# Minibinder substitutions against a Spirosoma pollinicola DUF2147 protein

Target, a DUF2147 domain-containing protein: MSHTSDMAQPSILAKINPDEVIGTWVSEGQDSKMEIYKSGNTYCDRLLAGWGNKLYEKDGKTLKKDTKNPDNKLRNRPLLNMEFITDLRYEGGEYTGCNLYVAQLGRTVSCKMKFNQRTLVMRAYVGFPLLGMIKKWTRVI

Starting minibinder, 64 residues: DEEDEEDEEEEEDKEEAVKLVKSLAEAWGSPEYYKLYLTDEDGNEYRFDNVNDESIEKMKKIIQ

A model of the two together, with the target as the first chain:
């Protein structure tokens, strides 16, 4: 695949079609794979079975469970196909307002996403001040 | 003295946020591919190429 740094863009608008987030995405470290889909007026995800996902115990057969969830009733649910990102909505050129559930901690943090060209850049942040991590995703075709 | 109490609450909130970010980095797997960032109260943004003990310590010094 050749790179061309000076290709003309077909449009000068900074915005994208919000539905471009819909699809299957793999993290840059290839440790996670998710599907983003539209749910009403917002978007959410589900974690997929696949490479890089931490959905199975070391035996490769036993599904990991949501054992650290604060709600005791939810602790036996498998992580496979869980929604980890909810209420993602497109505002002002980016996807904001989302909650990211981190099952490994049993905690929910804030998130937002923005396209940088073909890369989906997720910022996961906690509390105040705005402190967080950046995780990058590329579309699976 | 009452001023010190308010400052101590903010420092504890900052410490809890740092601990949560460190735990998040450890939970997400491949930290060499994820960047740590911080936006301070003045709106300055700091980014670190890797999430590791060194970058977390640098971040702590900025928010302290």
């Amino acid at each position: 695949m050749s790179h061309t740094s000076d290709m003309a863009q077909p449009s000068i608008l900074a915005k994208i079609n919000p539905d471009e987030v819909i699809g299957t995405w793999v993290s840059e470290g290839q440790d996670s794979k998710m599907e983003i889909y539209k749910s009403g007026n917002t978007y959410c995800d589900r974690l997929l079975a696949g490479w890089g996902n931490k959905l199975y115990e070391k035996d490769g057969k036993t599904l990991k469970k949501d054992t650290k969830n604060p709600d005791n009733k939810l602790r036996n649910r498998p992580l496979l196909n869980m929604e980890f990102i909810t209420d993602l909505r497109y505002e002002g050129g980016e996807y904001t307002g989302c909650n990211l559930y981190v099952a490994q901690l049993g905690r929910t943090v804030s998130c937002k996403m923005k396209f940088n060209q073909r890369t989906l850049v997720m910022r996961a942040y906690v509390g105040f001040p705005l402190l967080g991590m950046i995780k990058k995703w590329t579309r699976v075709i | 003295d009452e001023e010190d109490e308010e400052d101590e609450e903010e420092e504890e909130d900052k410490e809890e946020a740092v601990k949560l970010v460190k735990s998040l980095a450890e939970a997400w797997g491949s930290p060499e591919y994820y960047k740590l960032y911080l936006t301070d109260e003045d709106g300055n943004e700091y980014r670190f190429d890797n999430v590791n003990d060194e970058s977390i310590e640098k971040m702590k010094k900025i928010i302290q």

The site lay mainly on the target's strands and nearby loops. The binder's first helix rested against a largely hydrophobic surface including target L100, V102, L105, V126, L131 and M133. Its first strand made backbone hydrogen bonds with target L130, G132 and I134, and binder E45 formed a salt bridge with target R123.

All structures and binding effects here were computed by a predictive model, not measured. Each mutant was built on and compared with the parent sequence, meaning the best design up to that point.

## A17Y

A17Y was probably a wash for binding. In the first helix, alanine had only grazed target V126 and L131, whereas tyrosine reached the target loop at G127, F128 and P129. Binder Y34 meanwhile lost its hydrogen bond to target D31, which may have offset the gain. The parent sequence stayed unchanged.

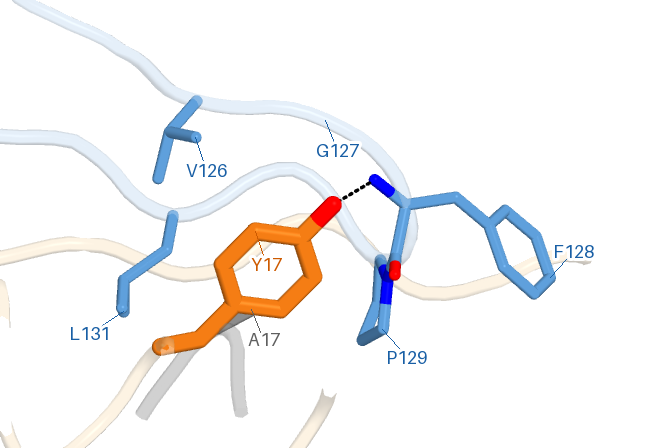
A17Y beside target V126, G127, F128, P129 and L131, with the old side chain gray, the new one orange and target residues blue. Dashes in these pictures mark polar contacts in a single prediction; the text counts only contacts that most of the models share.

## Y37F + T39I

Y37F + T39I was predicted to benefit binding. Both positions lay on the first strand and kept their backbone hydrogen bonds. F37 retained the tyrosine's contacts with target R123, G132, M133 and I134 and added Y125 and L131, while I39 gained packing against target L130. Both substitutions removed a hydroxyl, which plausibly suited this nonpolar surface. The mutant became the parent sequence.

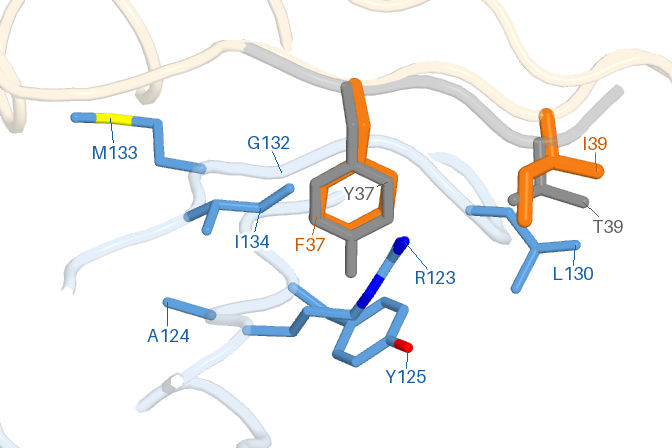
Y37F + T39I near target R123, Y125, L130 and I134.

## Y34Q + K35Y

The Y34Q + K35Y mutant's predicted affinity rose above that of the parent sequence. In the loop before the strand, Q34 still touched target M133 but lost the tyrosine's contacts with D31 and K135. Y35 hydrogen-bonded to target E28 and lay against K136, where the earlier lysine might have met charge repulsion. Neither substitution was tested alone, and both were carried forward.

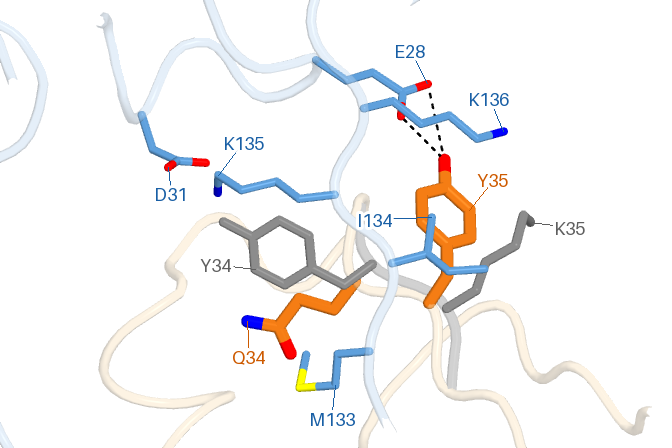
Y34Q + K35Y near target E28, D31, I134 and K136.

## L20I + F37Y + L38Q + E45D

With L20I + F37Y + L38Q + E45D, predicted binding declined. Y37 lost contact with target L131, and the polar Q38 no longer reached target P129. In the helix, I20 added target L105, and the shorter D45 preserved the salt bridge to target R123. Poorer nonpolar packing along the strand was a possible cause. The parent sequence was retained.

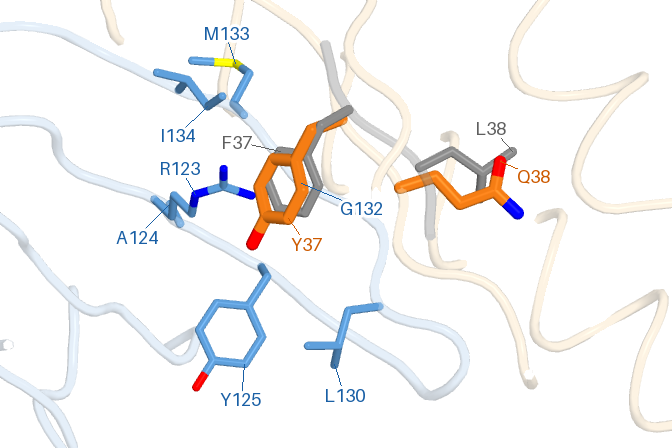
F37Y and L38Q near target R123, Y125, L130 and I134.

## Y33E + Y35E

Y33E + Y35E left predicted affinity about level. E33 traded packing against target E28 for a hydrogen bond to the G29 backbone. E35 lost the tyrosine's contacts with target E28 and K136 but kept the backbone bond to I134, suggesting that strand pairing mattered more here than the ring. The mutant was not adopted.

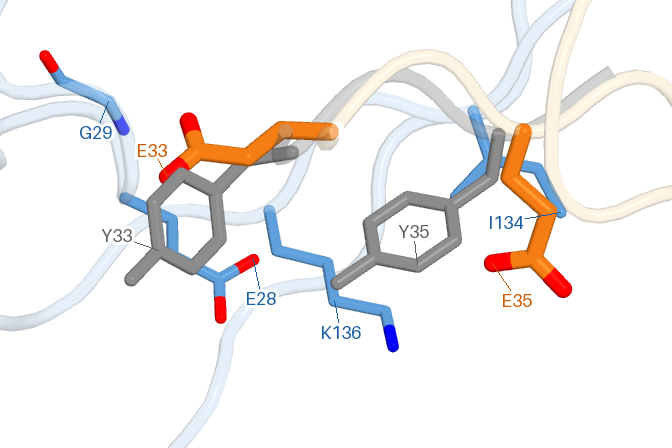
Y33E + Y35E near target E28, G29, I134 and K136.

## A17S + L20M + F37L

A17S + L20M + F37L probably impaired binding severely. S17 met target L131 and M20 added target L105, but L37 lost the phenylalanine's contacts with target R123, L131 and M133. Its backbone bond survived, so the likeliest explanation was that leucine could not cover the surface spanned by the flat ring. The parent sequence stood.

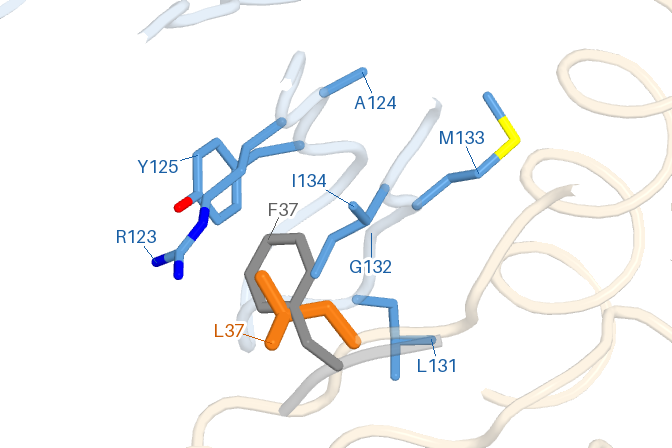
F37L near target R123, Y125, L131 and M133.

## W28L + S30K + Y33N + L38A

W28L + S30K + Y33N + L38A was inconsequential for predicted binding. At the helix end, L28 gave up target M122 and A124 but touched L100 and M133. K30 bonded to target D31 through a backbone contact, and N33 left target E28 and G29 to hydrogen-bond with D31. A38 largely withdrew from the target. Gains and losses may have cancelled, and nothing was carried forward.

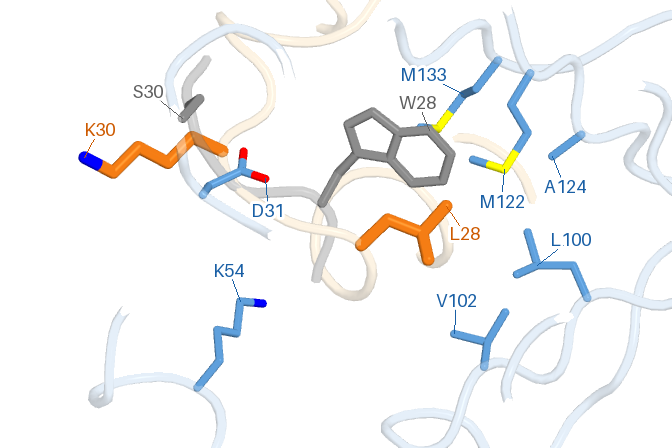
W28L and S30K near target D31, L100, M122 and M133.

## V21I + A27F + W28L

The V21I + A27F + W28L mutant probably exceeded the parent sequence in affinity. I21 extended the valine's contact with target L131 to V126, G132 and M133. F27 reached a hydrophobic patch of target L47, L79 and F84 that alanine had missed. L28 gave up the tryptophan's packing with target M122, A124 and M133, but made a backbone hydrogen bond with S32. Broader nonpolar packing at 21 and 27 plausibly outweighed that loss, and the mutant became the parent sequence.

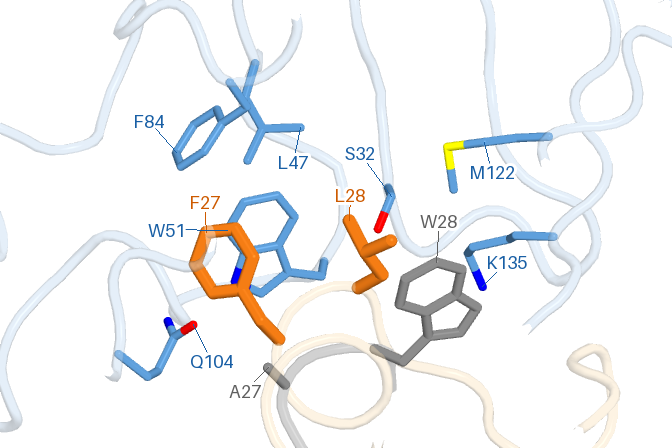
A27F and W28L near target S32, L47, F84 and M122.

## Y33N

The single substitution Y33N improved predicted binding. Tyrosine had rested against target E28 and G29, whereas asparagine kept E28 and hydrogen-bonded to D31. A short amide can donate a hydrogen bond to a carboxylate, which probably suited this acidic loop. Its earlier appearance in a neutral mutant may have been masked by the accompanying substitutions. N33 was carried forward.

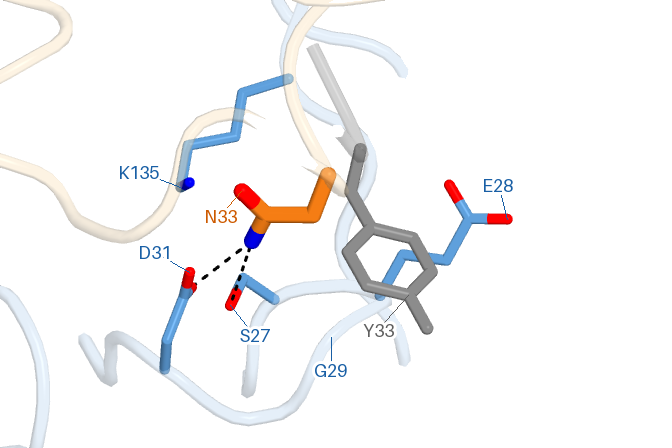
Y33N near target E28, G29 and D31.

## E16Y + L20W + L28Q + E41M

Predicted affinity fell sharply with E16Y + L20W + L28Q + E41M. The complex could not be modelled reliably, so the new contacts were unknown. In the parent sequence, E16 had formed a salt bridge with target R107, L20 had nestled among target V102, L105, R107 and V109, L28 had touched target K135, and E41 had skimmed target F128. Losing the charge pair or crowding position 20 could have contributed. The mutant was discarded.

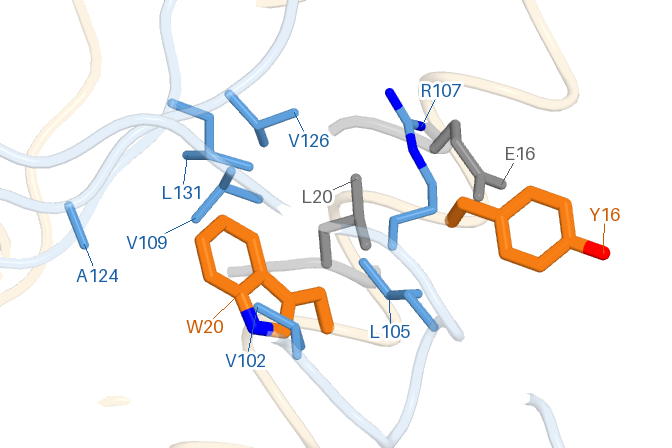
E16Y and L20W near target V102, L105, R107 and V109.

## L20I + F27A + L28F + N33V

L20I + F27A + L28F + N33V was probably a large impairment. A27 abandoned target L47, L55, L79 and F84, V33 could not hydrogen-bond to target D31, and I20 lost target V102, R107 and V109. F28 made extensive contacts, including target W51, L100, M122 and W137, but these apparently did not compensate. The parent sequence was kept.

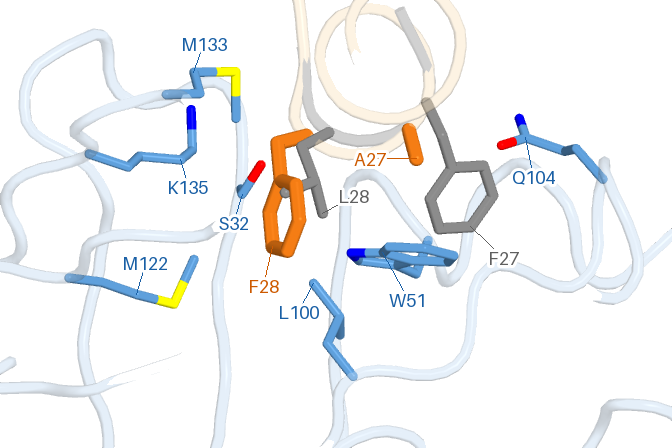
F27A and L28F near target W51, L100, Q104 and M122.

## V18A + L38A

V18A + L38A was beneficial in the prediction. Both side chains shrank, with helix position 18 drawing back from target L131 and strand position 38 from target P129. Elsewhere, binder L20 gained target V126 and binder Y35 gained target K136. Trimming may have let the binder settle better, though the contacts did not clearly explain the result. Both alanines entered the parent sequence.

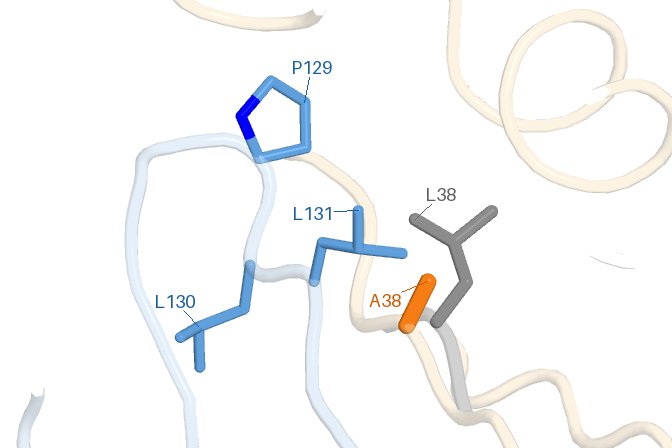
L38A near target P129, L130 and L131.

## A17Y on the updated parent sequence

The A17Y mutant's affinity probably stayed level with the parent sequence. Tyrosine reached target V126 and G127, where alanine had made little contact, but binder L20 lost V126. As before, extra contact with this loop brought no clear net gain, and the substitution was set aside.

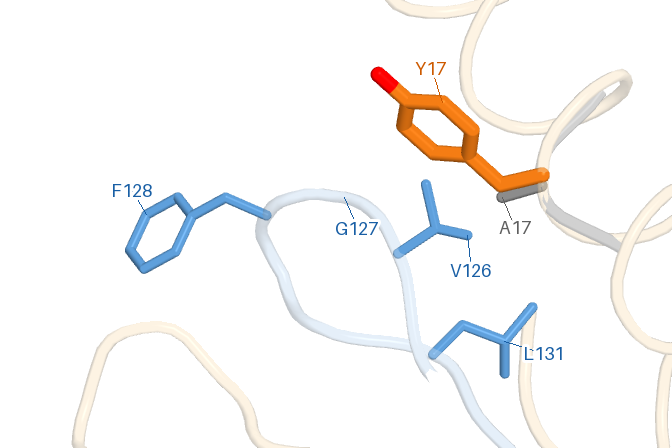
A17Y near target V126, G127, F128 and L131.

## F27L + L28S + Y35N + F37I

F27L + L28S + Y35N + F37I produced a steep decline in predicted binding. Of the phenylalanine's target partners, L27 kept only F84, while I37 lost target R123 and Y125. S28 lost target S32 and F84, and N35 lost target K136. The result suggested that aliphatic side chains were poor replacements for the rings at 27 and 37, although neither substitution was isolated. The parent sequence remained.

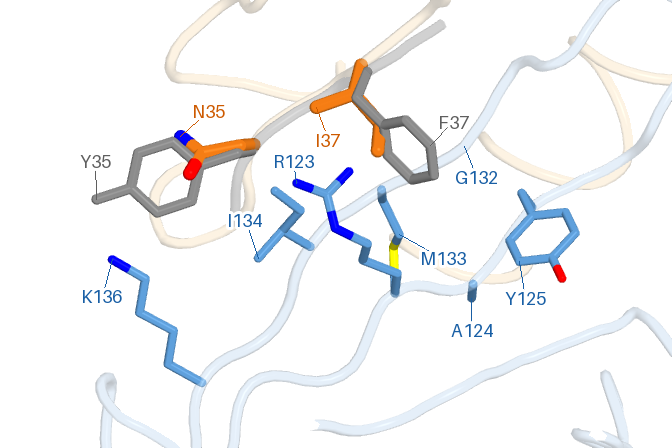
Y35N and F37I near target R123, Y125, I134 and K136.

## L24Y + F27S

L24Y + F27S sent predicted affinity far down. Y24 kept target L100, V102 and M133 and exchanged F84 for M122 and A124. The small, polar S27 only brushed target K54 and Q104, vacating the hydrophobic patch, and binder N33 lost its bond to target D31. The missing ring was a likely cause, but crowding by Y24 could not be excluded. The mutant was dropped.

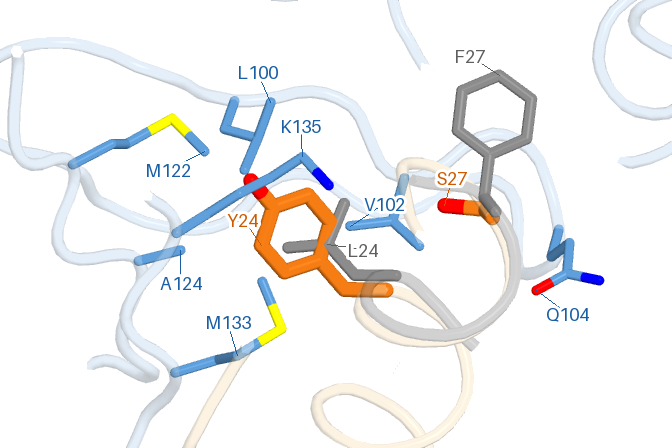
L24Y + F27S near target L100, V102, Q104 and M133.

## A17Y + L20I + S30K + Y35K

A17Y + L20I + S30K + Y35K was a probable improvement. Y17 again met target V126 and G127, while I20 held V102, L105 and R107 but released V109 and V126. K30 preserved the backbone bond to target D31, and K35 kept its strand pairing despite the nearby like charge of target K136. Binder N33 gained a backbone hydrogen bond with target K135.

A17Y alone had been neutral and L20I had appeared in poorer mutants, so the benefit may have depended on the combination. All four substitutions entered the parent sequence.

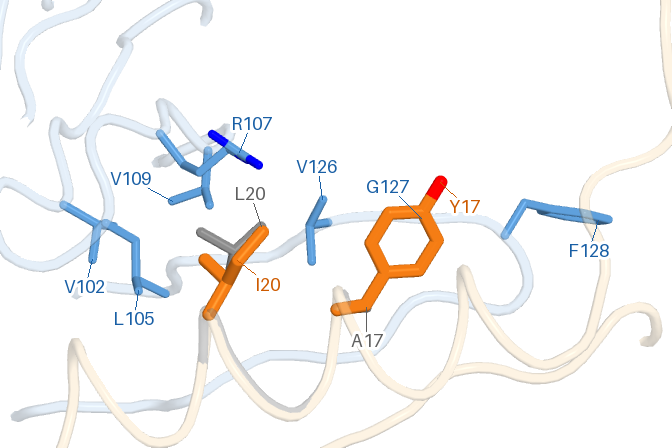
A17Y and L20I near target V102, L105, R107, V126 and G127.

## E26Q + F27T + D40Q + E45Q

E26Q + F27T + D40Q + E45Q was predicted to harm binding. T27 hydrogen-bonded to target W51 and Q104 but lost L47, K54, L55 and F84. Q26 lost a backbone bond with target K54, the uncharged Q45 lost the salt bridge to target R123, and position 40 stayed peripheral. The new polar contacts seemed unable to repay the lost packing and charge pair. The parent sequence was unchanged.

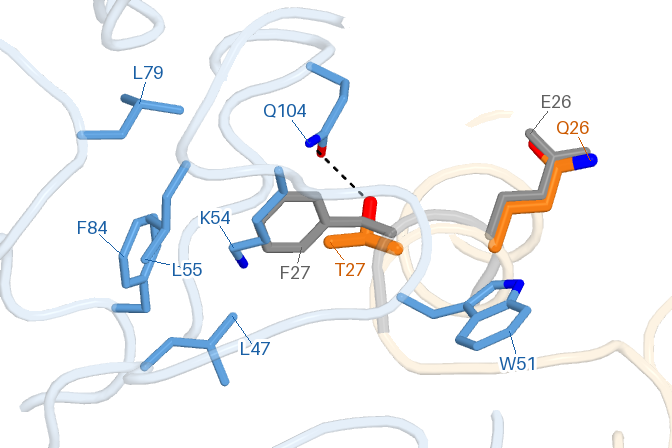
E26Q and F27T near target L47, W51, K54, F84 and Q104.

## Y17A + N33V + E41K

The Y17A + N33V + E41K mutant probably sank far below the parent sequence in affinity. A17 kept target V126 but lost G127, and K41 left target F128. V33 lost the hydrogen bonds with target D31 and K135. Since A17Y alone had mattered little and Y33N alone had helped, removing the asparagine was a plausible cause. The mutant was not adopted.

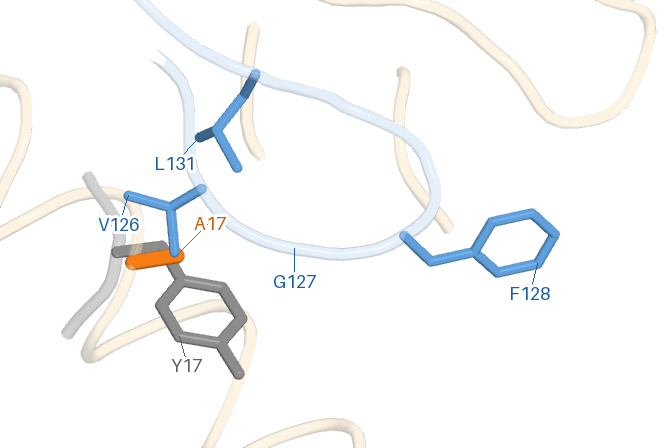
Y17A near target V126, G127, F128 and L131.

## K35M + F37Q

K35M + F37Q led to a large decline in predicted binding. M35 kept its contacts with target I134 and removed the like charge beside K136. Q37 retained the backbone bond to target G132 but lost packing with R123, Y125, G132 and M133. As with leucine and isoleucine, strand pairing apparently could not make up for the missing ring. The parent sequence was retained.

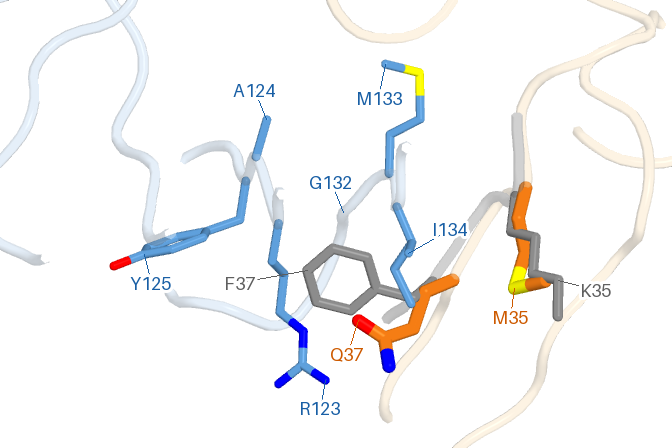
K35M + F37Q near target R123, Y125, G132, M133 and I134.

## Final design

The best design overall was the A17Y + L20I + S30K + Y35K mutant, with a confidently modelled interface and predicted binding far better than the start.

Final sequence: DEEDEEDEEEEEDKEEYAKIIKSLAEFLGKPENQKLFAIDEDGNEYRFDNVNDESIEKMKKIIQ

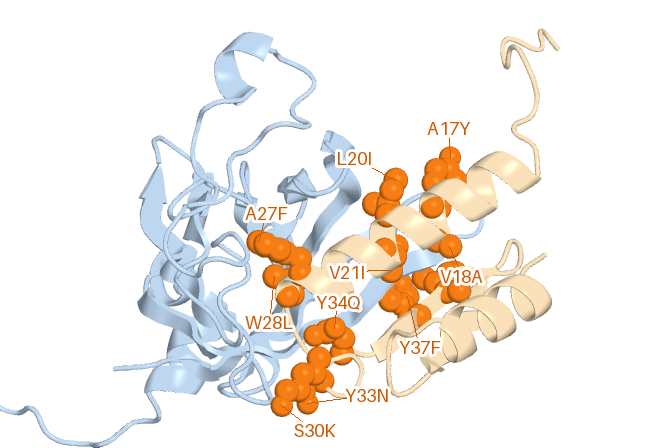
The final complex, with the target pale blue, the binder pale orange and side chains that differ from the start shown as orange spheres.

## What the target wanted from a binder

The predictions favored phenylalanine at two binder positions: 27, against target L47, L55 and F84, and 37, across target R123, Y125 and G132 to I134. Every mutant that replaced either ring fared worse, though always alongside other substitutions. Around these, the favored design placed medium aliphatic side chains at 20, 21 and 24 on the target's hydrophobic face, with leucine at 28. Its strand paired with the target through the backbones of 35, 37 and 39, and I39 covered target L130.

Among polar contacts, asparagine at 33, hydrogen-bonded to target D31, had the most direct support. The best design also kept E16 and E45 opposite target R107 and R123. Position 35 tolerated varied side chains, alanine sufficed at 18 and 38, and tyrosine at 17 offered little alone.

The predictions argued for avoiding small, polar or aliphatic replacements at 27 and 37, and valine at 33. More tentatively, they disfavored bulky aromatics at 20 and 24 and the loss of either salt bridge.